A minibinder against a Nitrosomonas PII-like signaling protein

The site on this PII-like signaling protein from Nitrosomonas posed a mixed chemical problem. Its strands displayed valine, isoleucine, leucine and phenylalanine side chains, bordered by a helix and by loops rich in glycine and charged residues. A binder had to cover the greasy surface while satisfying the polar groups around it. All structures and binding effects described here were computed, and none was measured.

The target sequence: MKRIDIVVGADKIDELVDILLENKIRGYSIIRRISGLGARGHRTPEDVLNEEENVLVFLVCENDTAKALVESLQPKLKGFGGVCIVSDCLWVEGAAVSY

The starting binder, of 94 residues: GNISMGEDVNGNPLLDIDYREEGGLRLILFQDPRDPDYYILLVFDKDENVVALYHLTPDEAIEVIREYLEEYGLDEYIDETLAEVRKFIEEQSH

In silico complex, binder last:
């Protein structure tokens, strides 16, 4: 399984969701700028302009699905000015064991 | 160990600060590709829940990261972590 975290401008959410659906992704979460009380979650007193607001979209999928999704996203992200980060969900302990 | 240089899918550098086993905290820091004066900080707990998403200047990023390390009982890692954060930010500047 892969975890995929995608950061884009809020104005690109609809285009991103279209790409997710084209790649058979049905389950994803959208996180907008901080609205909770994380450790110090209200440290930026003003957000930047609305069109510059970043959102995080994240999902988990199988490796083959993740590969196809990343291939679809790569050219679009350059145009969006977005970031996509892929992580292994199942392989957390190998590095931890080698502390 | 806990701090590594990584890349997004397009090769843009990111800093992965992974203290999930030490204190249940993981931070990912990268320069905003739309605004090079700003950084994006992603904050995760040990269960991969998103704790926070920040849009920060370099000085704000350092301050917020320090505060998360304190809140999660990771005080012994602060100096090492912030040295790596400052190095990462300096490398992106020019």
């Amino acid at each position: 399984m892969k975890r995929i975290d995608i950061v884009v401008g809020a104005d690109k959410i609809d285009e991103l969701v279209d790409i997710l659906l084209e790649n058979k992704i049905r389950g994803y979460s959208i996180i907008r700028r901080i609205s909770g009380l994380g450790a110090r979650g209200h440290r930026t007193p003003e957000d930047v302009l609305n069109e510059e607001e970043n959102v995080l979209v994240f999902l988990v999928c199988e490796n083959d699905t993740a590969k196809a999704l990343v291939e679809s996203l790569q050219p679009k992200l350059k145009g969006f000015g977005g970031v996509c980060i892929v992580s292994d969900c199942l392989w957390v302990e190998g590095a931890a064991v080698s502390y | 160990g806990n701090i590594s240089m990584g890349e997004d899918v397009n090769g843009n550098p990111l800093l992965d600060i992974d203290y999930r086993e030490e204190g249940g905290l993981r931070l990912i820091l990268f320069q905003d590709p739309r605004d090079p004066d700003y950084y994006i900080l992603l904050v995760f707990d040990k269960d991969e829940n998103v704790v926070a998403l920040y849009h920060l200047t370099p000085d704000e990023a350092i301050e917020v990261i320090r505060e998360y390390l304190e809140e999660y009982g990771l005080d012994e890692y602060i100096d090492e972590t912030l040295a790596e954060v400052r190095k990462f930010i300096e490398e992106q500047s020019h």

In the starting model, binder V9 and N10 lay against the target helix, and V9 also formed a backbone hydrogen bond with target C84. Binder L14, F30, L42 and V50 met the hydrophobic strands, while the binder's helix reached the loop around target R40. This design was the current lead at the outset.

The first trial made the replacement V50K, and the binder showed no appreciable change in predicted affinity. The loop valine had rested against target I31, L56 and F58, whereas the lysine found no stable partner. The pose shifted: binder V51 reached target F58 and binder L53 reached target N54, while hydrogen bonds from binder N10 and E48 were lost. The new contacts may have compensated for the old. V50 was retained.

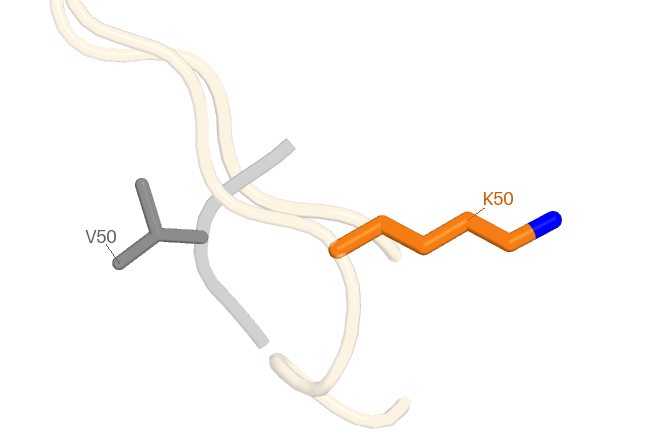
V50K, with the old binder laid onto the new pose and no target residue near enough to draw; close-ups show the old side chain in gray, the new in orange and target residues in blue. Here and below, any dashes link polar atoms that lie close in one sampled model; some don't hold up in repeat predictions, and the text doesn't count them.

D32R, in a binder loop, was predicted to be unfavorable. The aspartate had only grazed target N54. The arginine hydrogen-bonded to that residue and to the backbone of target E52, and binder R34 gained a hydrogen bond to the backbone of target F80. These added bonds did not explain the loss, and D32 stayed.

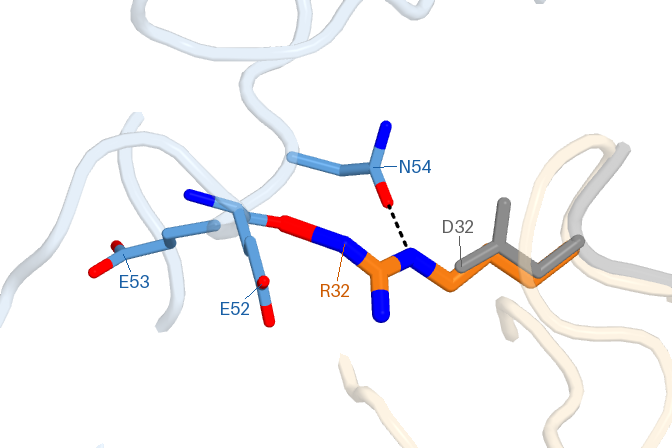
D32R beside target E52, E53 and N54.

I40M, on a binder strand, was likely neutral for binding, by the prediction. Methionine touched target N54 as isoleucine had, but the pose moved, separating binder L42 from target V7 and binder L53 from target V55. The more flexible side chain brought no evident advantage and was not kept.

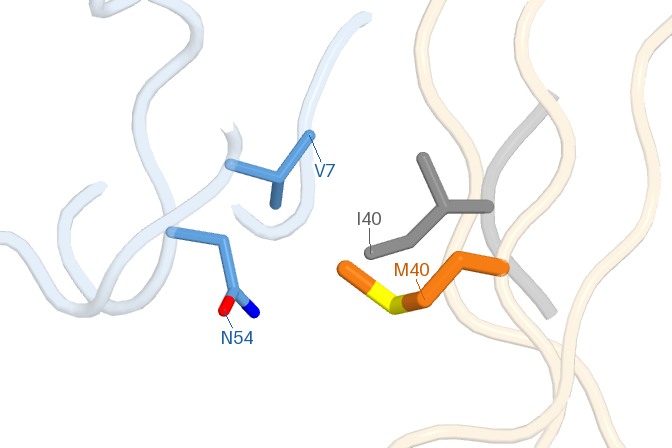
I40M with target V7 and N54.

The next trial combined L42Q, V50A and L53I, giving what was predicted to be a far poorer binder than the current lead. Binder L42 had covered target V7, V50 the patch of target I31, L56 and F58, and L53 target V55. The variant could not be placed reliably on the target, so its contacts were unknown. Making one hydrophobic side chain polar, shrinking another and reshaping a third plausibly removed too much complementary surface, though none could be blamed individually. All were discarded.

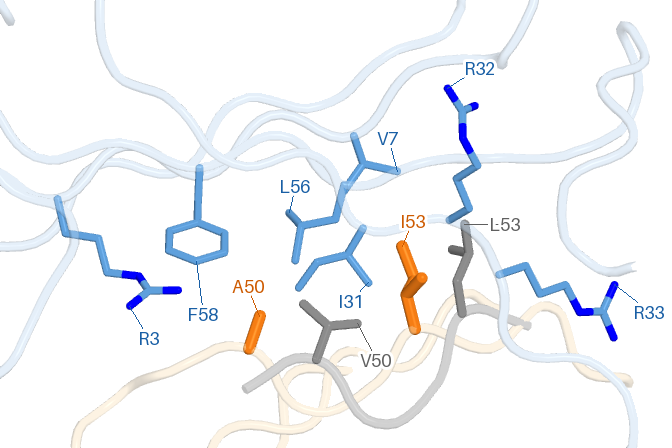
L53I and V50A, shown with target R3, V7, I31, R32, R33, L56 and F58.

With D8N, L42A and E67L together, the modelled interaction suffered severely. Binder D8 and L42, both on strands, had met target V83 and V7 respectively, and E67 on the helix had leaned against target R40. Again no trustworthy arrangement emerged, and the set was dropped. Loss of L42 was common to this trial and the previous one, which made it a suspect, but it was never replaced alone.

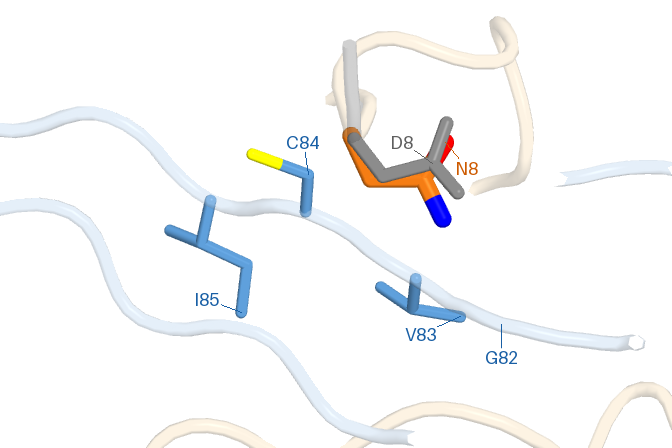
D8N near target G82, V83, C84 and I85.

The binder carrying E71H showed about the same computed affinity as the current lead. This helix position traded a contact with target A39 for one with target L37. One contact on the loop seemed as good as the other, and E71 remained.

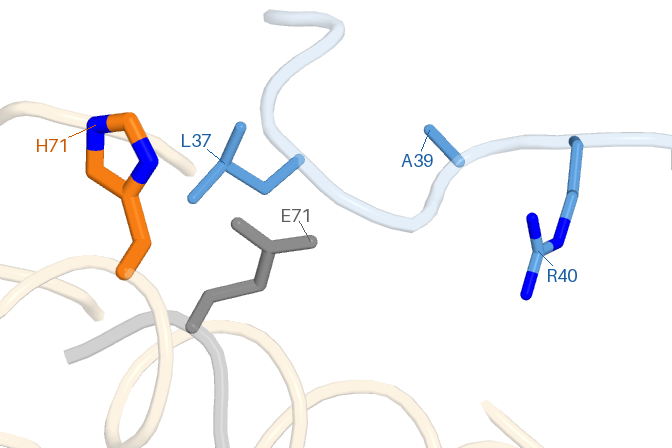
E71H with target L37, A39 and R40.

Y54E, on a binder strand, came out as favorable in the prediction. The tyrosine had lain against target I34. The glutamate instead contacted target G36 and hydrogen-bonded to its backbone, while binder E67 lost touch with target R40. Glycine leaves its backbone accessible, and a carboxylate is a good partner for an exposed amide NH. The loop's arginines may also have welcomed a negative charge, although no salt bridge to E54 appeared in this model. The variant became the current lead.

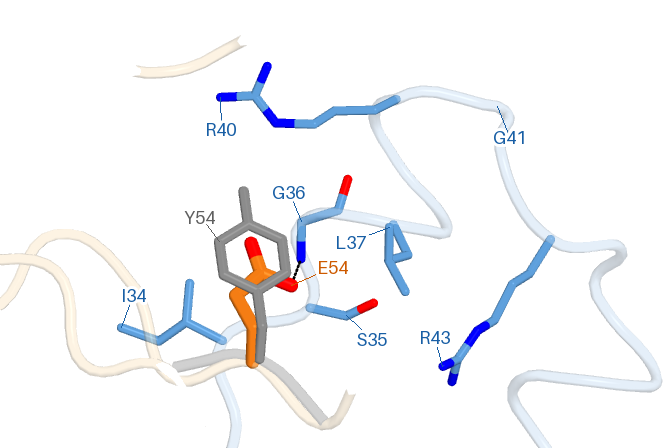
Y54E beside target I34, S35, G36, L37, R40, G41 and R43.

Y68W, on the binder helix, was expected to be neutral for binding. The tyrosine had rested against target R40, and the larger tryptophan made no lasting contact. An aromatic ring against that arginine therefore seemed to contribute little. The current lead was unchanged.

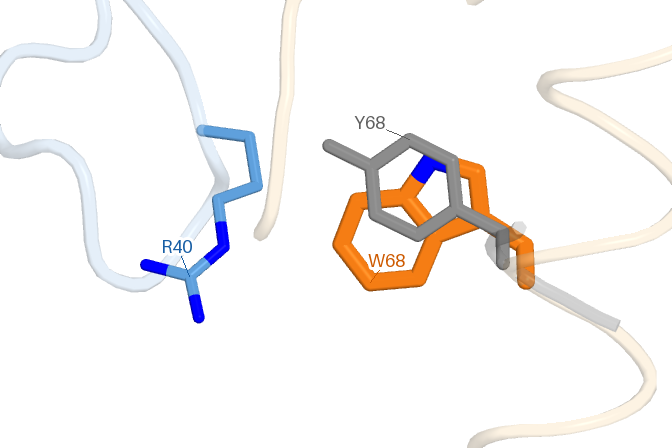
Y68W and target R40.

L14M gave a binder predicted to be on par with the current lead. Either side chain at this strand position covered target I85. Binder D8 gained a hydrogen bond to the backbone of target C84, while binder F30 drew away from target I85 and binder P33 from target G82. Methionine apparently supplied much the same hydrophobic surface, and leucine was retained.

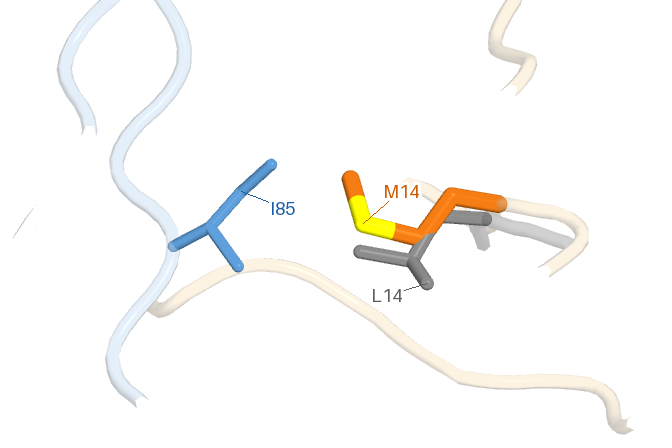
L14M against target I85.

The modelled interaction was essentially unaffected by E63L. On the binder helix, glutamate had only brushed target H42, and leucine made fuller contact with it. That contact was perhaps too peripheral to matter, and the replacement was not adopted.

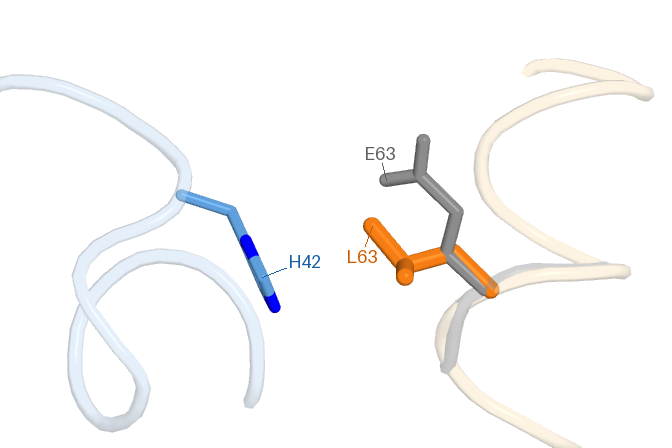
E63L next to target H42.

The L56P binder showed no real change in predicted affinity. The strand leucine had lain against target L37, whereas proline only skimmed target L37 and R43. Proline lacks an amide hydrogen and often disturbs strands, so its tolerance suggested that this position asked little of either backbone or side chain. L56 stayed.

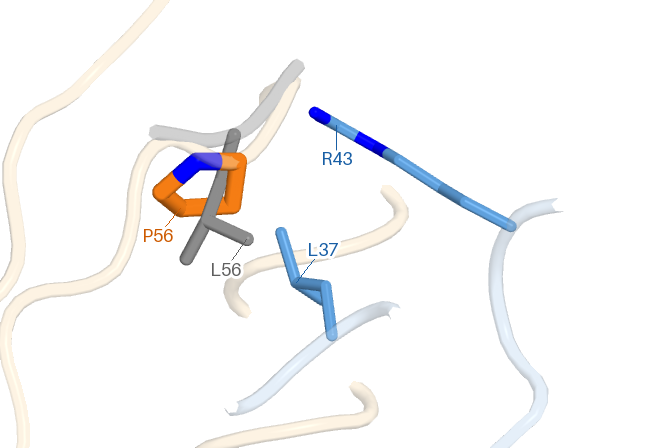
L56P with target L37 and R43.

E48M, in a binder loop, was computed to be favorable. The glutamate had formed a salt bridge with target R3, in addition to a close side-chain contact and a backbone hydrogen bond. Methionine gave up the salt bridge but kept the other interactions, and binder I40 gained contact with target V7. An exposed ion pair often barely repays the cost of shedding water, and methionine may have fitted better along the aliphatic part of the arginine. This design became the current lead.

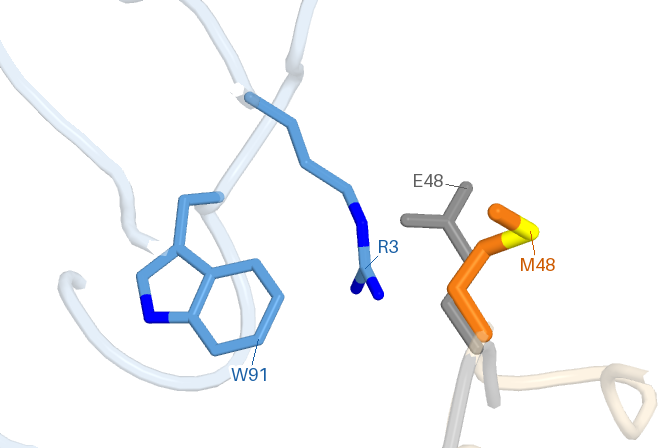
E48M with target R3 and W91.

N10E, F30Y and V50L together were predicted to be strongly detrimental to binding. Binder N10 had hydrogen-bonded to the backbone of target Q74 and lain against Q74 and K78. Binder F30 had covered target V7, V83 and I85, and binder V50 had met target I31, I34, L56 and F58. The variant had no dependable pose. A new charge, a hydroxyl on a hydrophobic face or extra bulk could each have interfered, but the trial could not separate them. None was kept.

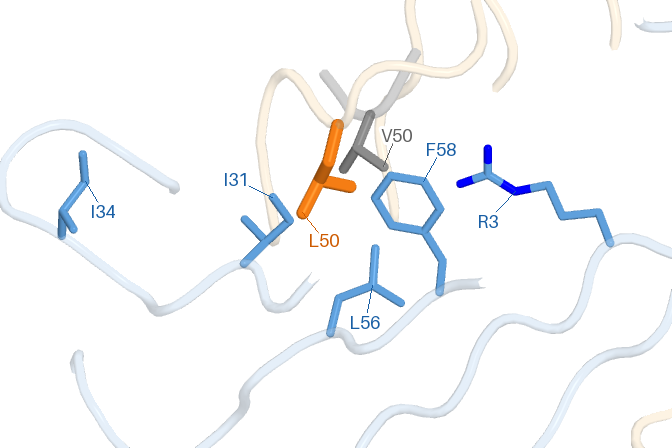
V50L shown with target R3, I31, I34, L56 and F58.

The combination of G6Q, V51L and Y68E gave a binder predicted to be better than the current lead. On the binder strands, position 6 had no persistent target contact before or after, and position 51 only grazed target I34 with either side chain. On the helix, position 68 exchanged its contact with target R40 for glancing ones with target L37 and G38. Binder D8 and R34 gained hydrogen bonds to the backbones of target C84 and E52, respectively. Meanwhile binder F30 lost target I85, P33 lost target G82, and V50 lost target I31. The benefit may have been indirect, through a steadier strand or more negative charge near the basic loop, and could not be assigned to one replacement. All three entered the current lead.

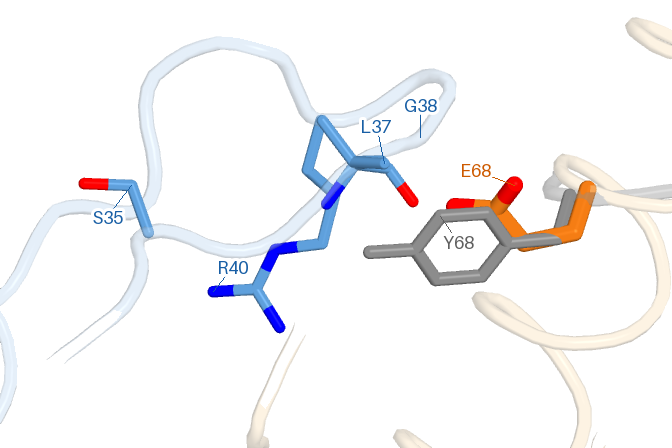
Y68E near target S35, L37, G38 and R40.

The predicted interaction was about the same after R34K. This loop arginine had touched target E52 and G81 and hydrogen-bonded to target N54 and the E52 backbone. Lysine preserved the interactions with N54 and G81, suggesting that those with E52 were dispensable. R34 was retained.

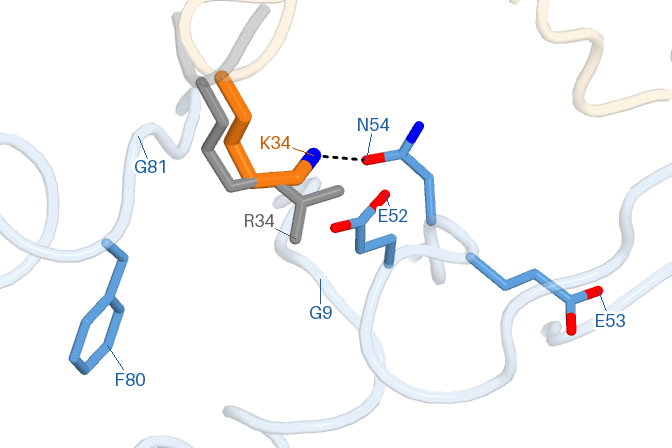
R34K among target G9, E52, E53, N54, F80 and G81.

The binder carrying N10D showed a loss of predicted affinity. Aspartate still hydrogen-bonded to target Q74, but the asparagine's bond to the Q74 backbone and its close fit against Q74 and K78 were gone. Binder V9 also lost its side-chain contact with target Q74, and binder D8 its bond to target C84. New salt bridges from binder E54 to target R40 and R43, and a contact between binder V64 and target R40, did not make up for this. Asparagine can donate a hydrogen bond to a backbone carbonyl and a carboxylate cannot, a likely explanation that was also consistent with the earlier result involving N10E. N10 stayed.

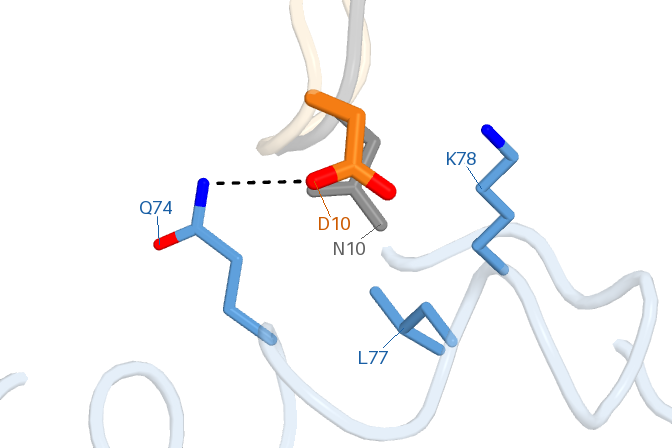
N10D beside target Q74, L77 and K78.

The best design overall carried G6Q, E48M, V51L, Y54E and Y68E. It had a confidently modelled interface and was predicted to bind far better than the starting design.

Its sequence: GNISMQEDVNGNPLLDIDYREEGGLRLILFQDPRDPDYYILLVFDKDMNVLALEHLTPDEAIEVIREELEEYGLDEYIDETLAEVRKFIEEQSH

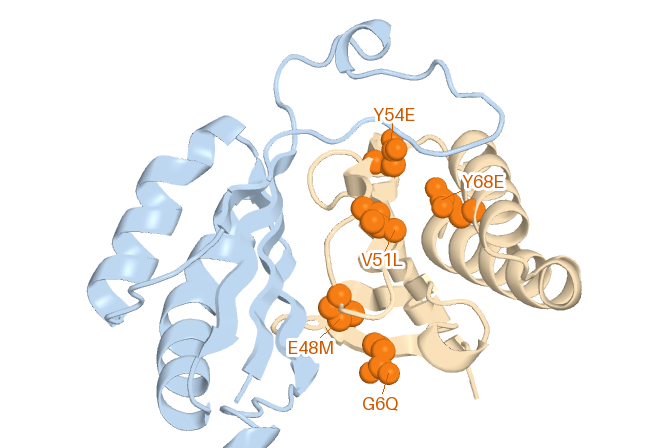
The final complex, with the target in pale blue, the binder in pale orange and side chains that differ from the start as orange spheres.

For this target, the predictions favored a hydrophobic center with well-matched polar groups at its edges. Binder L14, F30, I40 and L42 covered target V7, V83 and I85, while V50 and L53 met target I34, V55, L56 and F58. Binder D8 and V9 bonded to the target C84 backbone, and the adjoining position 10 favored a neutral amide facing target Q74. Methionine was preferred to glutamate at binder position 48, beside target R3. Glutamate was preferred to tyrosine at position 54, near the glycine-rich basic loop, although its bond there was not a steady feature of the final model. Positions 14 and 40 accepted methionine, position 34 accepted lysine, and single replacements on the binder helix made little difference.

The predictions argued against an acid at binder position 10, arginine at 32, and changing several central contact residues at once, even though V50 alone tolerated lysine with a shift in pose. Extra hydrogen bonds or salt bridges were not in themselves a sign of better predicted binding.